Mutating a minibinder against a WXG100 family protein

A tryptophan in a loop stands out on the otherwise largely helical binding site of this target, a WXG100 family type VII secretion protein. The helices beside it offer a strip of hydrophobic side chains bordered by polar ones. All structures and outcomes here are computed predictions, and none comes from an experiment.

Target sequence: MAMLGADVEALRNLGTRLTNGSTEIQNQKNQLSRALDGVEWRGNDADQFRNEWQSNHLPALERVARALEEAGKHASRNAQQQEDASRG

Starting binder, 91 residues with three helices: NYVRELSDELREAKDAFDDLARRLSRFLDADDFDDDDDDDDDDDDNFRGLRTLLTLLNLFSNVIGNIRSNLETFGYADPFDDFFDRFFRDQ

Backbone model:
Amino acid sequence: MAMLGADVEALRNLGTRLTNGSTEIQNQKNQLSRALDGVEWRGNDADQFRNEWQSNHLPALERVARALEEAGKHASRNAQQQEDASRG
Amino acid sequence: NYVRELSDELREAKDAFDDLARRLSRFLDADDFDDDDDDDDDDDDNFRGLRTLLTLLNLFSNVIGNIRSNLETFGYADPFDDFFDRFFRDQ
Repeated sequence: MAMLGADVEALRNLGTRLTNGSTEIQNQKNQLSRALDGVEWRGNDADQFRNEWQSNHLPALERVARALEEAGKHASRNAQQQEDASRG
Repeated sequence: NYVRELSDELREAKDAFDDLARRLSRFLDADDFDDDDDDDDDDDDNFRGLRTLLTLLNLFSNVIGNIRSNLETFGYADPFDDFFDRFFRDQ
């Protein structure tokens, strides 16, 4: 009985932290994209970063944000299932 | 390992952002713009945009570090790594 509270709380805390991390990545990703689009920064360094951003970093951050959100939801569902099994 | 791949992608992005921030900071500090003792006018709008970008790069690097620390605490360490893999595989 006592083990349920500690394990469920740890699992819920993990879910919350992962979902918050996904939201922060999405917010920062959008802010950086807008700042990169709005700044008059030209030259080879700027072109290279814009290309790496579009080709590598943006897709990787989107995958990470989705993975964090799904992991957070999965942790929350698992915590609820453990609580339900303990009641039965 | 899914969590290790996530952490590695975050680390690579952090390294790229840190490298870009270093290069941008050098560009902003370069003597080519010769800003000694002068009142700053319209040209400072471009430098403000770049300074804003530099600030966002550093902030994002910190956000990435915090997320990696959370992953290491709960999903990346050896006892939780196996537990975390079961989460993703038992769907």

Every mutation is in the binder. Each mutant is made from, and compared with, the best design so far, called the parent.

1. In helix 2, binder Leu53 rests on target Leu32 and Trp41, while Leu71 grazes target Leu18. What follows from changing leucine 53 to proline and leucine 71 to aspartate? Prediction: Modelled affinity decreases, and no reliable binding arrangement emerges. Proline may break the helix, and aspartate puts a charge near a hydrophobic surface, so either could be responsible.

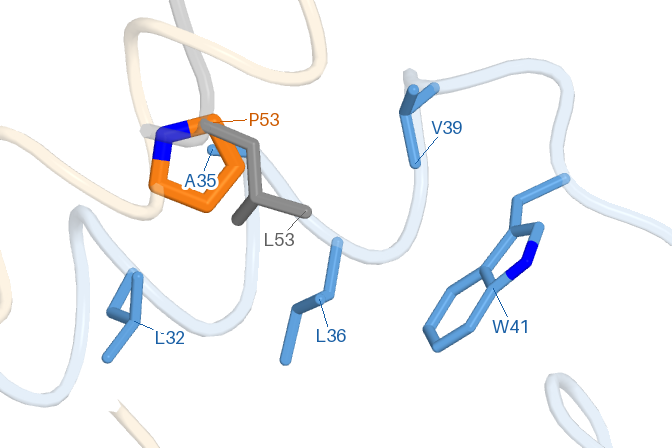
Leucine 53 to proline near target Leu32, Leu36 and Trp41, with the old side chain gray, the new one orange and target residues blue. Only one of the repeated predictions is pictured each time, with dashes for its possible hydrogen bonds; the text follows the consensus of the predictions, so the two can differ.

2. Binder Phe87, in helix 3, only brushes target Leu14. What does phenylalanine 87 to asparagine do? Prediction: The mutation is predicted to be tolerated, and the parent stays. Asn87 makes no lasting contact with the target, which suggests that the ring contributes little in this parent.

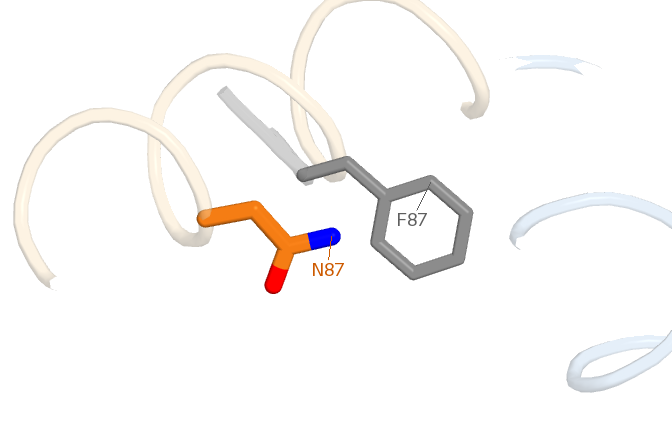
Phenylalanine 87 to asparagine, with the old binder laid onto the new pose and no target residue close enough to draw.

3. Binder Leu71 lightly touches target Leu18, and Phe83 in helix 3 has no steady partner. How do leucine 71 to isoleucine and phenylalanine 83 to methionine fare? Prediction: Computed affinity is about unchanged, and neither is kept. Ile71 settles against target Leu18, and Met83 reaches target Leu11, His74, Ala75 and Asn78. Added contact evidently need not bring a gain.

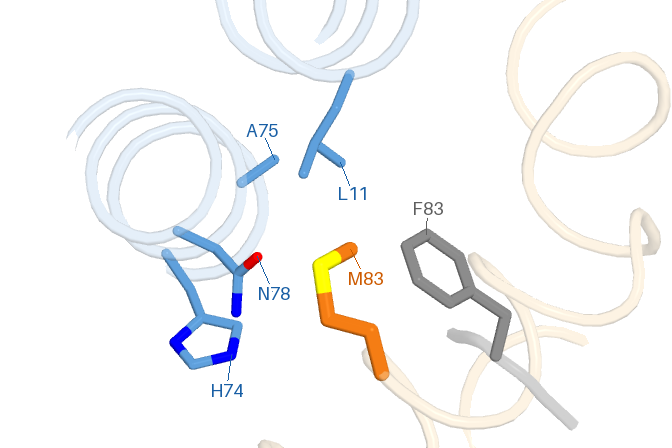
Phenylalanine 83 to methionine, with target Leu11, His74, Ala75 and Asn78.

4. Binder Ala13, in helix 1, makes no consistent contact with the target. What is the effect of alanine 13 to leucine? Prediction: There is a large increase in predicted affinity, and this mutant becomes the parent. Leu13 lies against target His57, Ala60 and Leu61. The longer, branched side chain probably fills a hydrophobic space that alanine's methyl group cannot reach.

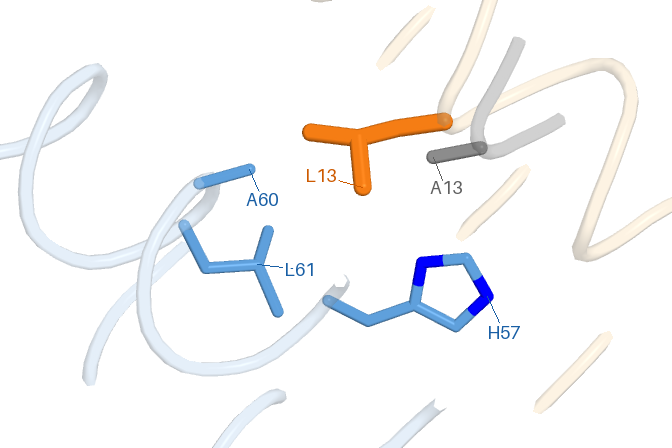
Alanine 13 to leucine, with target His57, Ala60 and Leu61.

5. Binder Glu9, in helix 1, forms a salt bridge with target Arg63 and touches Val64. In helix 2, Leu53 meets target Leu32, Leu36 and Trp41, while Phe60 lies along target Gln28, Lys29 and Leu32, with a backbone hydrogen bond to Gln28. What comes of glutamate 9 to lysine, leucine 53 to tyrosine and phenylalanine 60 to histidine? Prediction: The combination is predicted to be damaging and is dropped. Lys9 loses the salt bridge, and binder Leu6 loses target Val64. Tyr53 gives up target Trp41 while gaining Ala35 and Phe49, and His60 leaves target Lys29 but hydrogen-bonds to Gln31. Charge repulsion and polar groups in hydrophobic surroundings are both plausible causes.

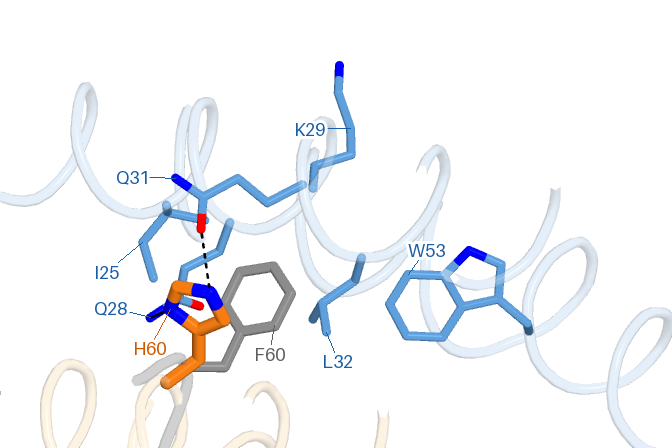
Phenylalanine 60 to histidine, with target Gln28, Lys29, Gln31 and Leu32.

6. Binder Leu13 contacts target His57, Ala60 and Leu61, Gly49 in helix 2 skims target Val39, and Phe83 now touches target His74. What happens with leucine 13 to tryptophan, glycine 49 to valine and phenylalanine 83 to leucine? Prediction: Expected affinity decreases sharply, so the parent stands. The binder cannot be placed with confidence. Tryptophan may be too bulky for the space leucine fills, though its effect is not isolated.

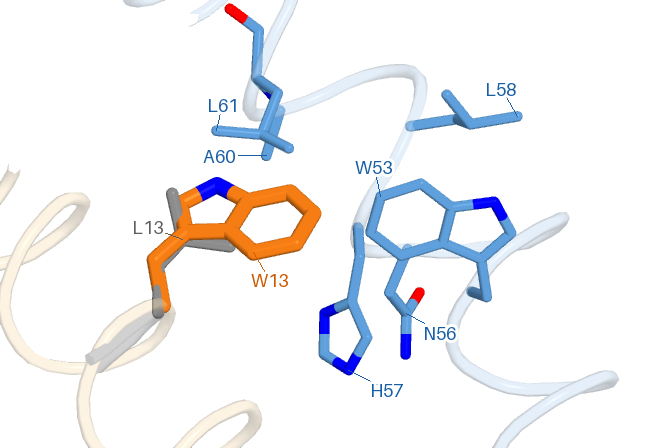
Leucine 13 to tryptophan, with target Trp53, His57, Ala60 and Leu61.

7. Binder Glu9 pairs with target Arg63, Leu20 in helix 1 leans on target Phe49, and Leu53 meets target Leu32, Leu36 and Trp41. What results from glutamate 9 to arginine, leucine 20 to proline and leucine 53 to tyrosine? Prediction: This set is predicted to be severely damaging and is discarded. There is no dependable model of the complex to explain why. Arginine facing arginine, proline inside a helix and a bulkier residue at position 53 could each contribute.

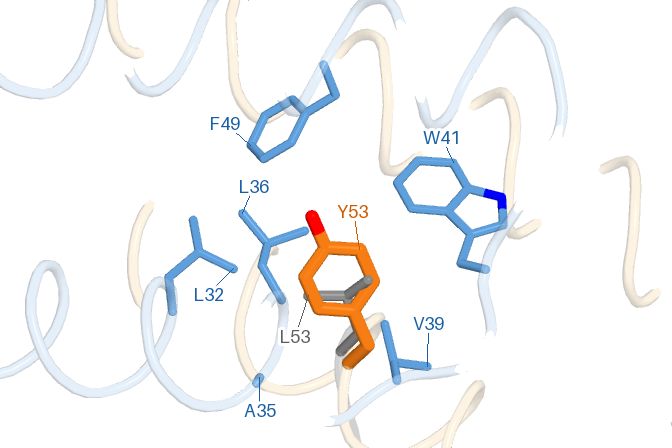
Leucine 53 to tyrosine, laid onto the parent's pose, with target Leu32, Leu36, Trp41 and Phe49.

8. Binder Leu53 sits against target Leu32, Leu36 and Trp41, and Val63, further along helix 2, against target Glu24 and Gln28. How does leucine 53 to tyrosine fare with valine 63 to histidine? Prediction: Modelled affinity decreases greatly, and the parent remains. Tyr53 again trades target Trp41 for Ala35 and Phe49. His63 hydrogen-bonds to target Gln28 but loses Glu24. Every mutant carrying Tyr53 has done worse, which casts suspicion on it, although it always has company.

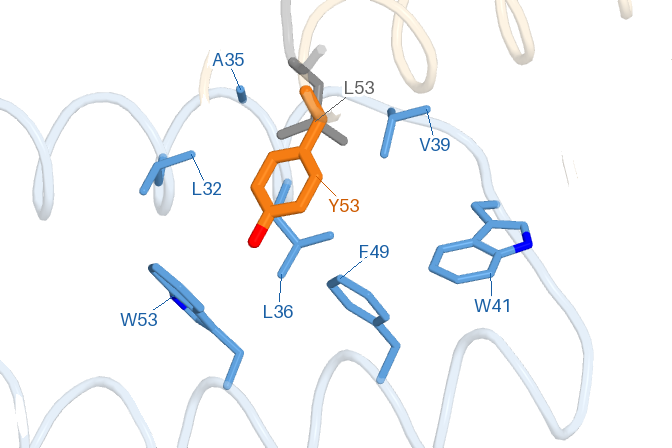
Leucine 53 to tyrosine, with target Leu32, Ala35, Leu36, Trp41 and Phe49.

9. Binder Leu20 contacts target Phe49, and Gly49 scarcely reaches target Val39. What do leucine 20 to isoleucine and glycine 49 to tyrosine bring? Prediction: The pair decreases predicted affinity and is not kept. Ile20 touches target Trp41 as well as Phe49, and Tyr49 rests on target Val39. These added contacts do not explain the decline.

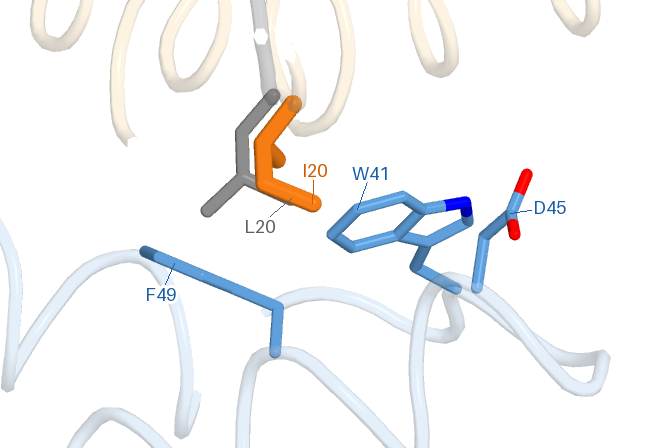
Leucine 20 to isoleucine, with target Trp41, Asp45 and Phe49.

10. Binder Leu13 nestles among target His57, Ala60 and Leu61. What about leucine 13 to phenylalanine? Prediction: The mutation is predicted to be damaging, so leucine stays. Phe13 keeps target Ala60 and Leu61 but loses His57. With alanine and phenylalanine both behind leucine, shape seems to matter: one is probably too short, the other too large and flat.

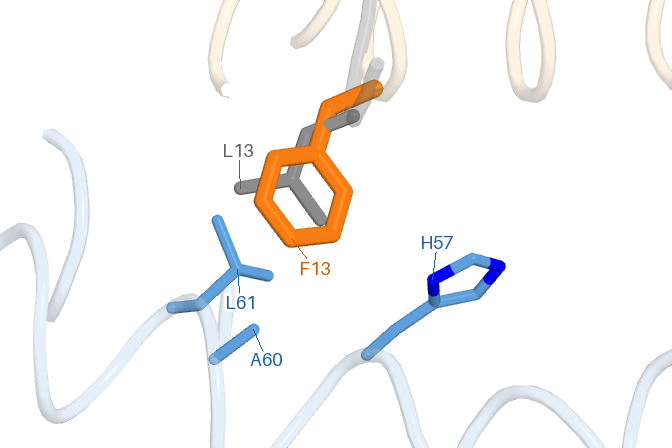
Leucine 13 to phenylalanine, with target His57, Ala60 and Leu61.

11. Binder Val63 touches target Glu24 and Gln28, and Phe83 touches target His74. What follows from valine 63 to threonine and phenylalanine 83 to leucine? Prediction: Computed affinity increases, and both mutations pass into the new parent. Thr63 keeps valine's contacts and adds a hydrogen bond to target Gln28, while Leu83 has no steady partner. Binder Leu13, Leu53 and Leu59 gain target Val64, Phe49 and Gln28, respectively. Threonine plausibly suits this polar patch by offering a hydroxyl at valine's size, but the credit cannot be divided.

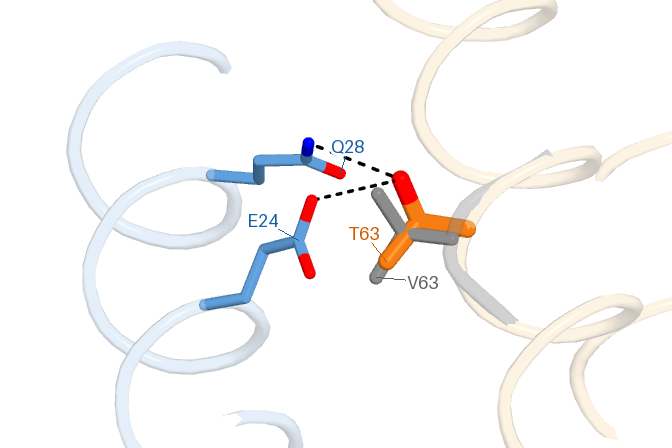
Valine 63 to threonine, with target Glu24 and Gln28.

12. In helix 2, binder Leu50 contacts target Val39 and Trp41, and Leu57 contacts target Leu32 and Phe49. How do leucine 50 to phenylalanine and leucine 57 to tryptophan fare? Prediction: Together they are predicted to be damaging, and the parent is retained. Both rings keep the old partners, and Trp57 adds target Trp53. However, binder Leu53 loses target Leu32 and Phe49, and Leu59 loses target Gln28, so the extra bulk may displace neighbouring side chains.

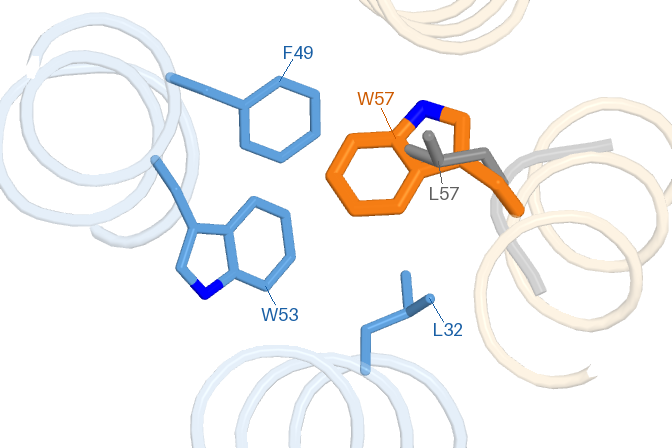
Leucine 57 to tryptophan, with target Leu32, Phe49 and Trp53.

13. Binder Phe27, in helix 1, rests on target Trp41. Asn46 in helix 2 touches target Glu40 and hydrogen-bonds to its backbone, and Phe80, in a binder loop, meets target Asp7 and Ala10. What comes of phenylalanine 27 to lysine, asparagine 46 to leucine and phenylalanine 80 to tyrosine? Prediction: The set is predicted to be advantageous and gives the next parent. Lys27 still lies against target Trp41 and adds a salt bridge to Asp45. Leu46 also contacts that tryptophan, while Tyr80 only grazes target Asp7 and Val8. The new charge pair and the packing around the tryptophan may outweigh contacts lost elsewhere, though no mutation is tested alone.

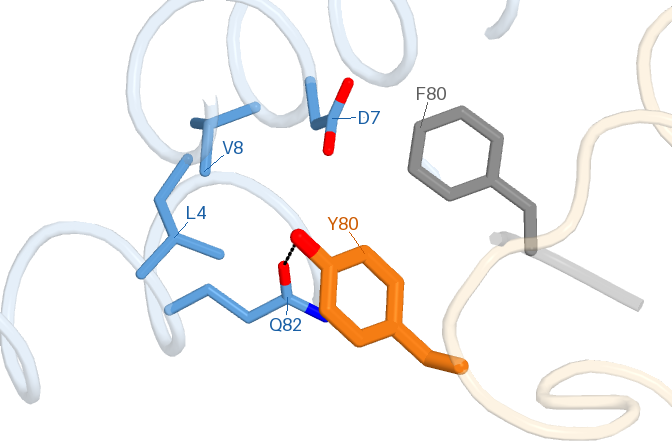
Phenylalanine 80 to tyrosine, with the old binder laid onto the new pose, near target Leu4, Asp7, Val8 and Gln82.

14. Binder Asp45, in helix 2, has no stable contact with the target. What does aspartate 45 to arginine do? Prediction: Expected affinity holds about level, and the mutation is not adopted. Arg45 finds no partner either, which probably explains why reversing the charge matters so little.

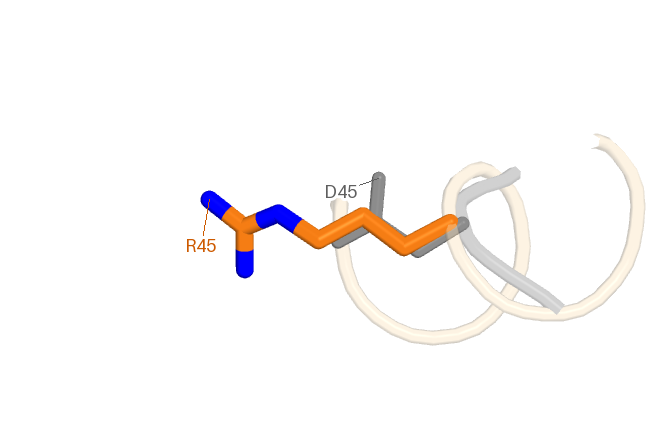
Binder aspartate 45 to arginine, with no target residue close enough to draw.

15. In helix 2, binder Asn66 lacks a steady partner, while Leu71 now sits against target Leu18. What happens with asparagine 66 to alanine and leucine 71 to valine? Prediction: A steep decrease in modelled affinity leaves the parent in place. No trustworthy bound arrangement is found. Valine may be too short to reach target Leu18, which the tolerated isoleucine does reach, but an effect of Ala66 cannot be excluded.

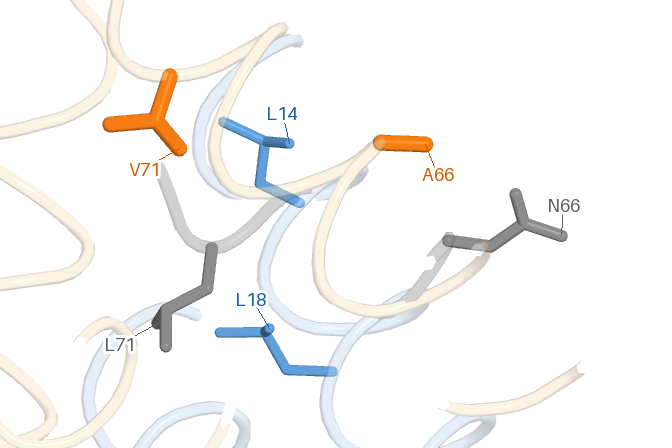
Leucine 71 to valine and asparagine 66 to alanine, laid onto the parent's pose, with target Leu14 and Leu18.

16. Binder Leu56, in helix 2, lies against target Gln31 and Leu32. What is the effect of leucine 56 to glutamate? Prediction: It is predicted to be tolerated, without replacing the parent. Glu56 only brushes target Gln31, Leu32 and Ala35, while binder Leu50 and Leu53 regain target Val39 and Phe49, respectively. The position may lie at the rim of the interface, where a charge can remain in water.

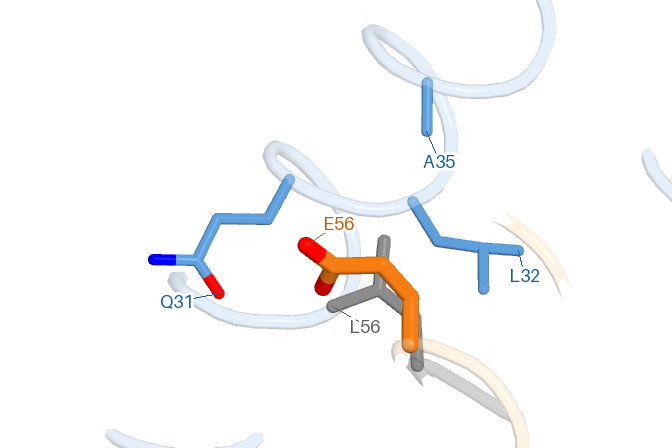
Leucine 56 to glutamate, with target Gln31, Leu32 and Ala35.

The best design overall is mutant 13, whose predicted affinity is far above that of the starting binder. It carries Leu13, Lys27, Leu46, Thr63, Tyr80 and Leu83, and its interface is modelled with confidence.

Final sequence: NYVRELSDELRELKDAFDDLARRLSRKLDADDFDDDDDDDDDDDDLFRGLRTLLTLLNLFSNTIGNIRSNLETFGYADPYDDLFDRFFRDQ

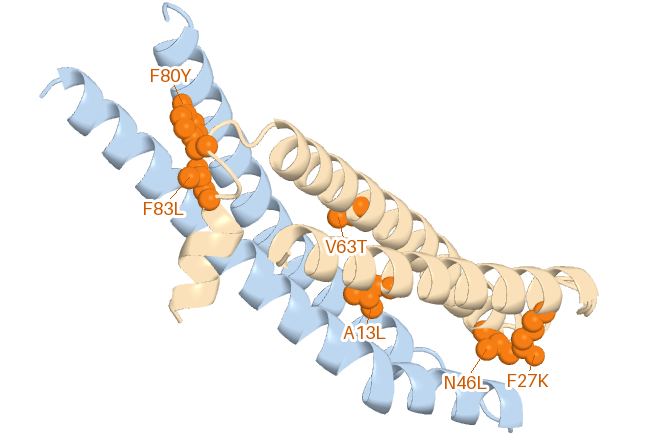
The whole final complex, with the target pale blue, the binder pale orange and side chains that differ from the start as orange spheres.

Along binder helix 1, the predictions favor leucine at position 13, facing target Ala60, Leu61 and Val64. This is the only gain traced to a single mutation. Binder Leu6, Leu10, Phe17 and Leu20 extend the hydrophobic face, and Glu9, Arg23 and Lys27 border it with charges that pair with target Arg63, Glu52 and Asp45, respectively.

Along helix 2, the favored design places leucines 46, 50 and 53 around target Trp41, and leucines 53 and 57 against target Leu32. Binder Phe60 and the small, polar Thr63 meet target Gln28, while hydrophobic Ile67, Leu71 and Phe74 cover target Ile25, Leu18 and Leu14. Helix 3 adds phenylalanines around target His74. Binder positions 45, 56 and 83 appear more forgiving, as does 87 in the starting design.

The predictions argue against alanine or an aromatic ring at binder position 13. Less certainly, because these mutations come in combinations, they also disfavor proline within the helices, a positive charge at 9, bulky rings at 50, 53 or 57, histidine at 60 or 63, and a shorter or charged side chain at 71.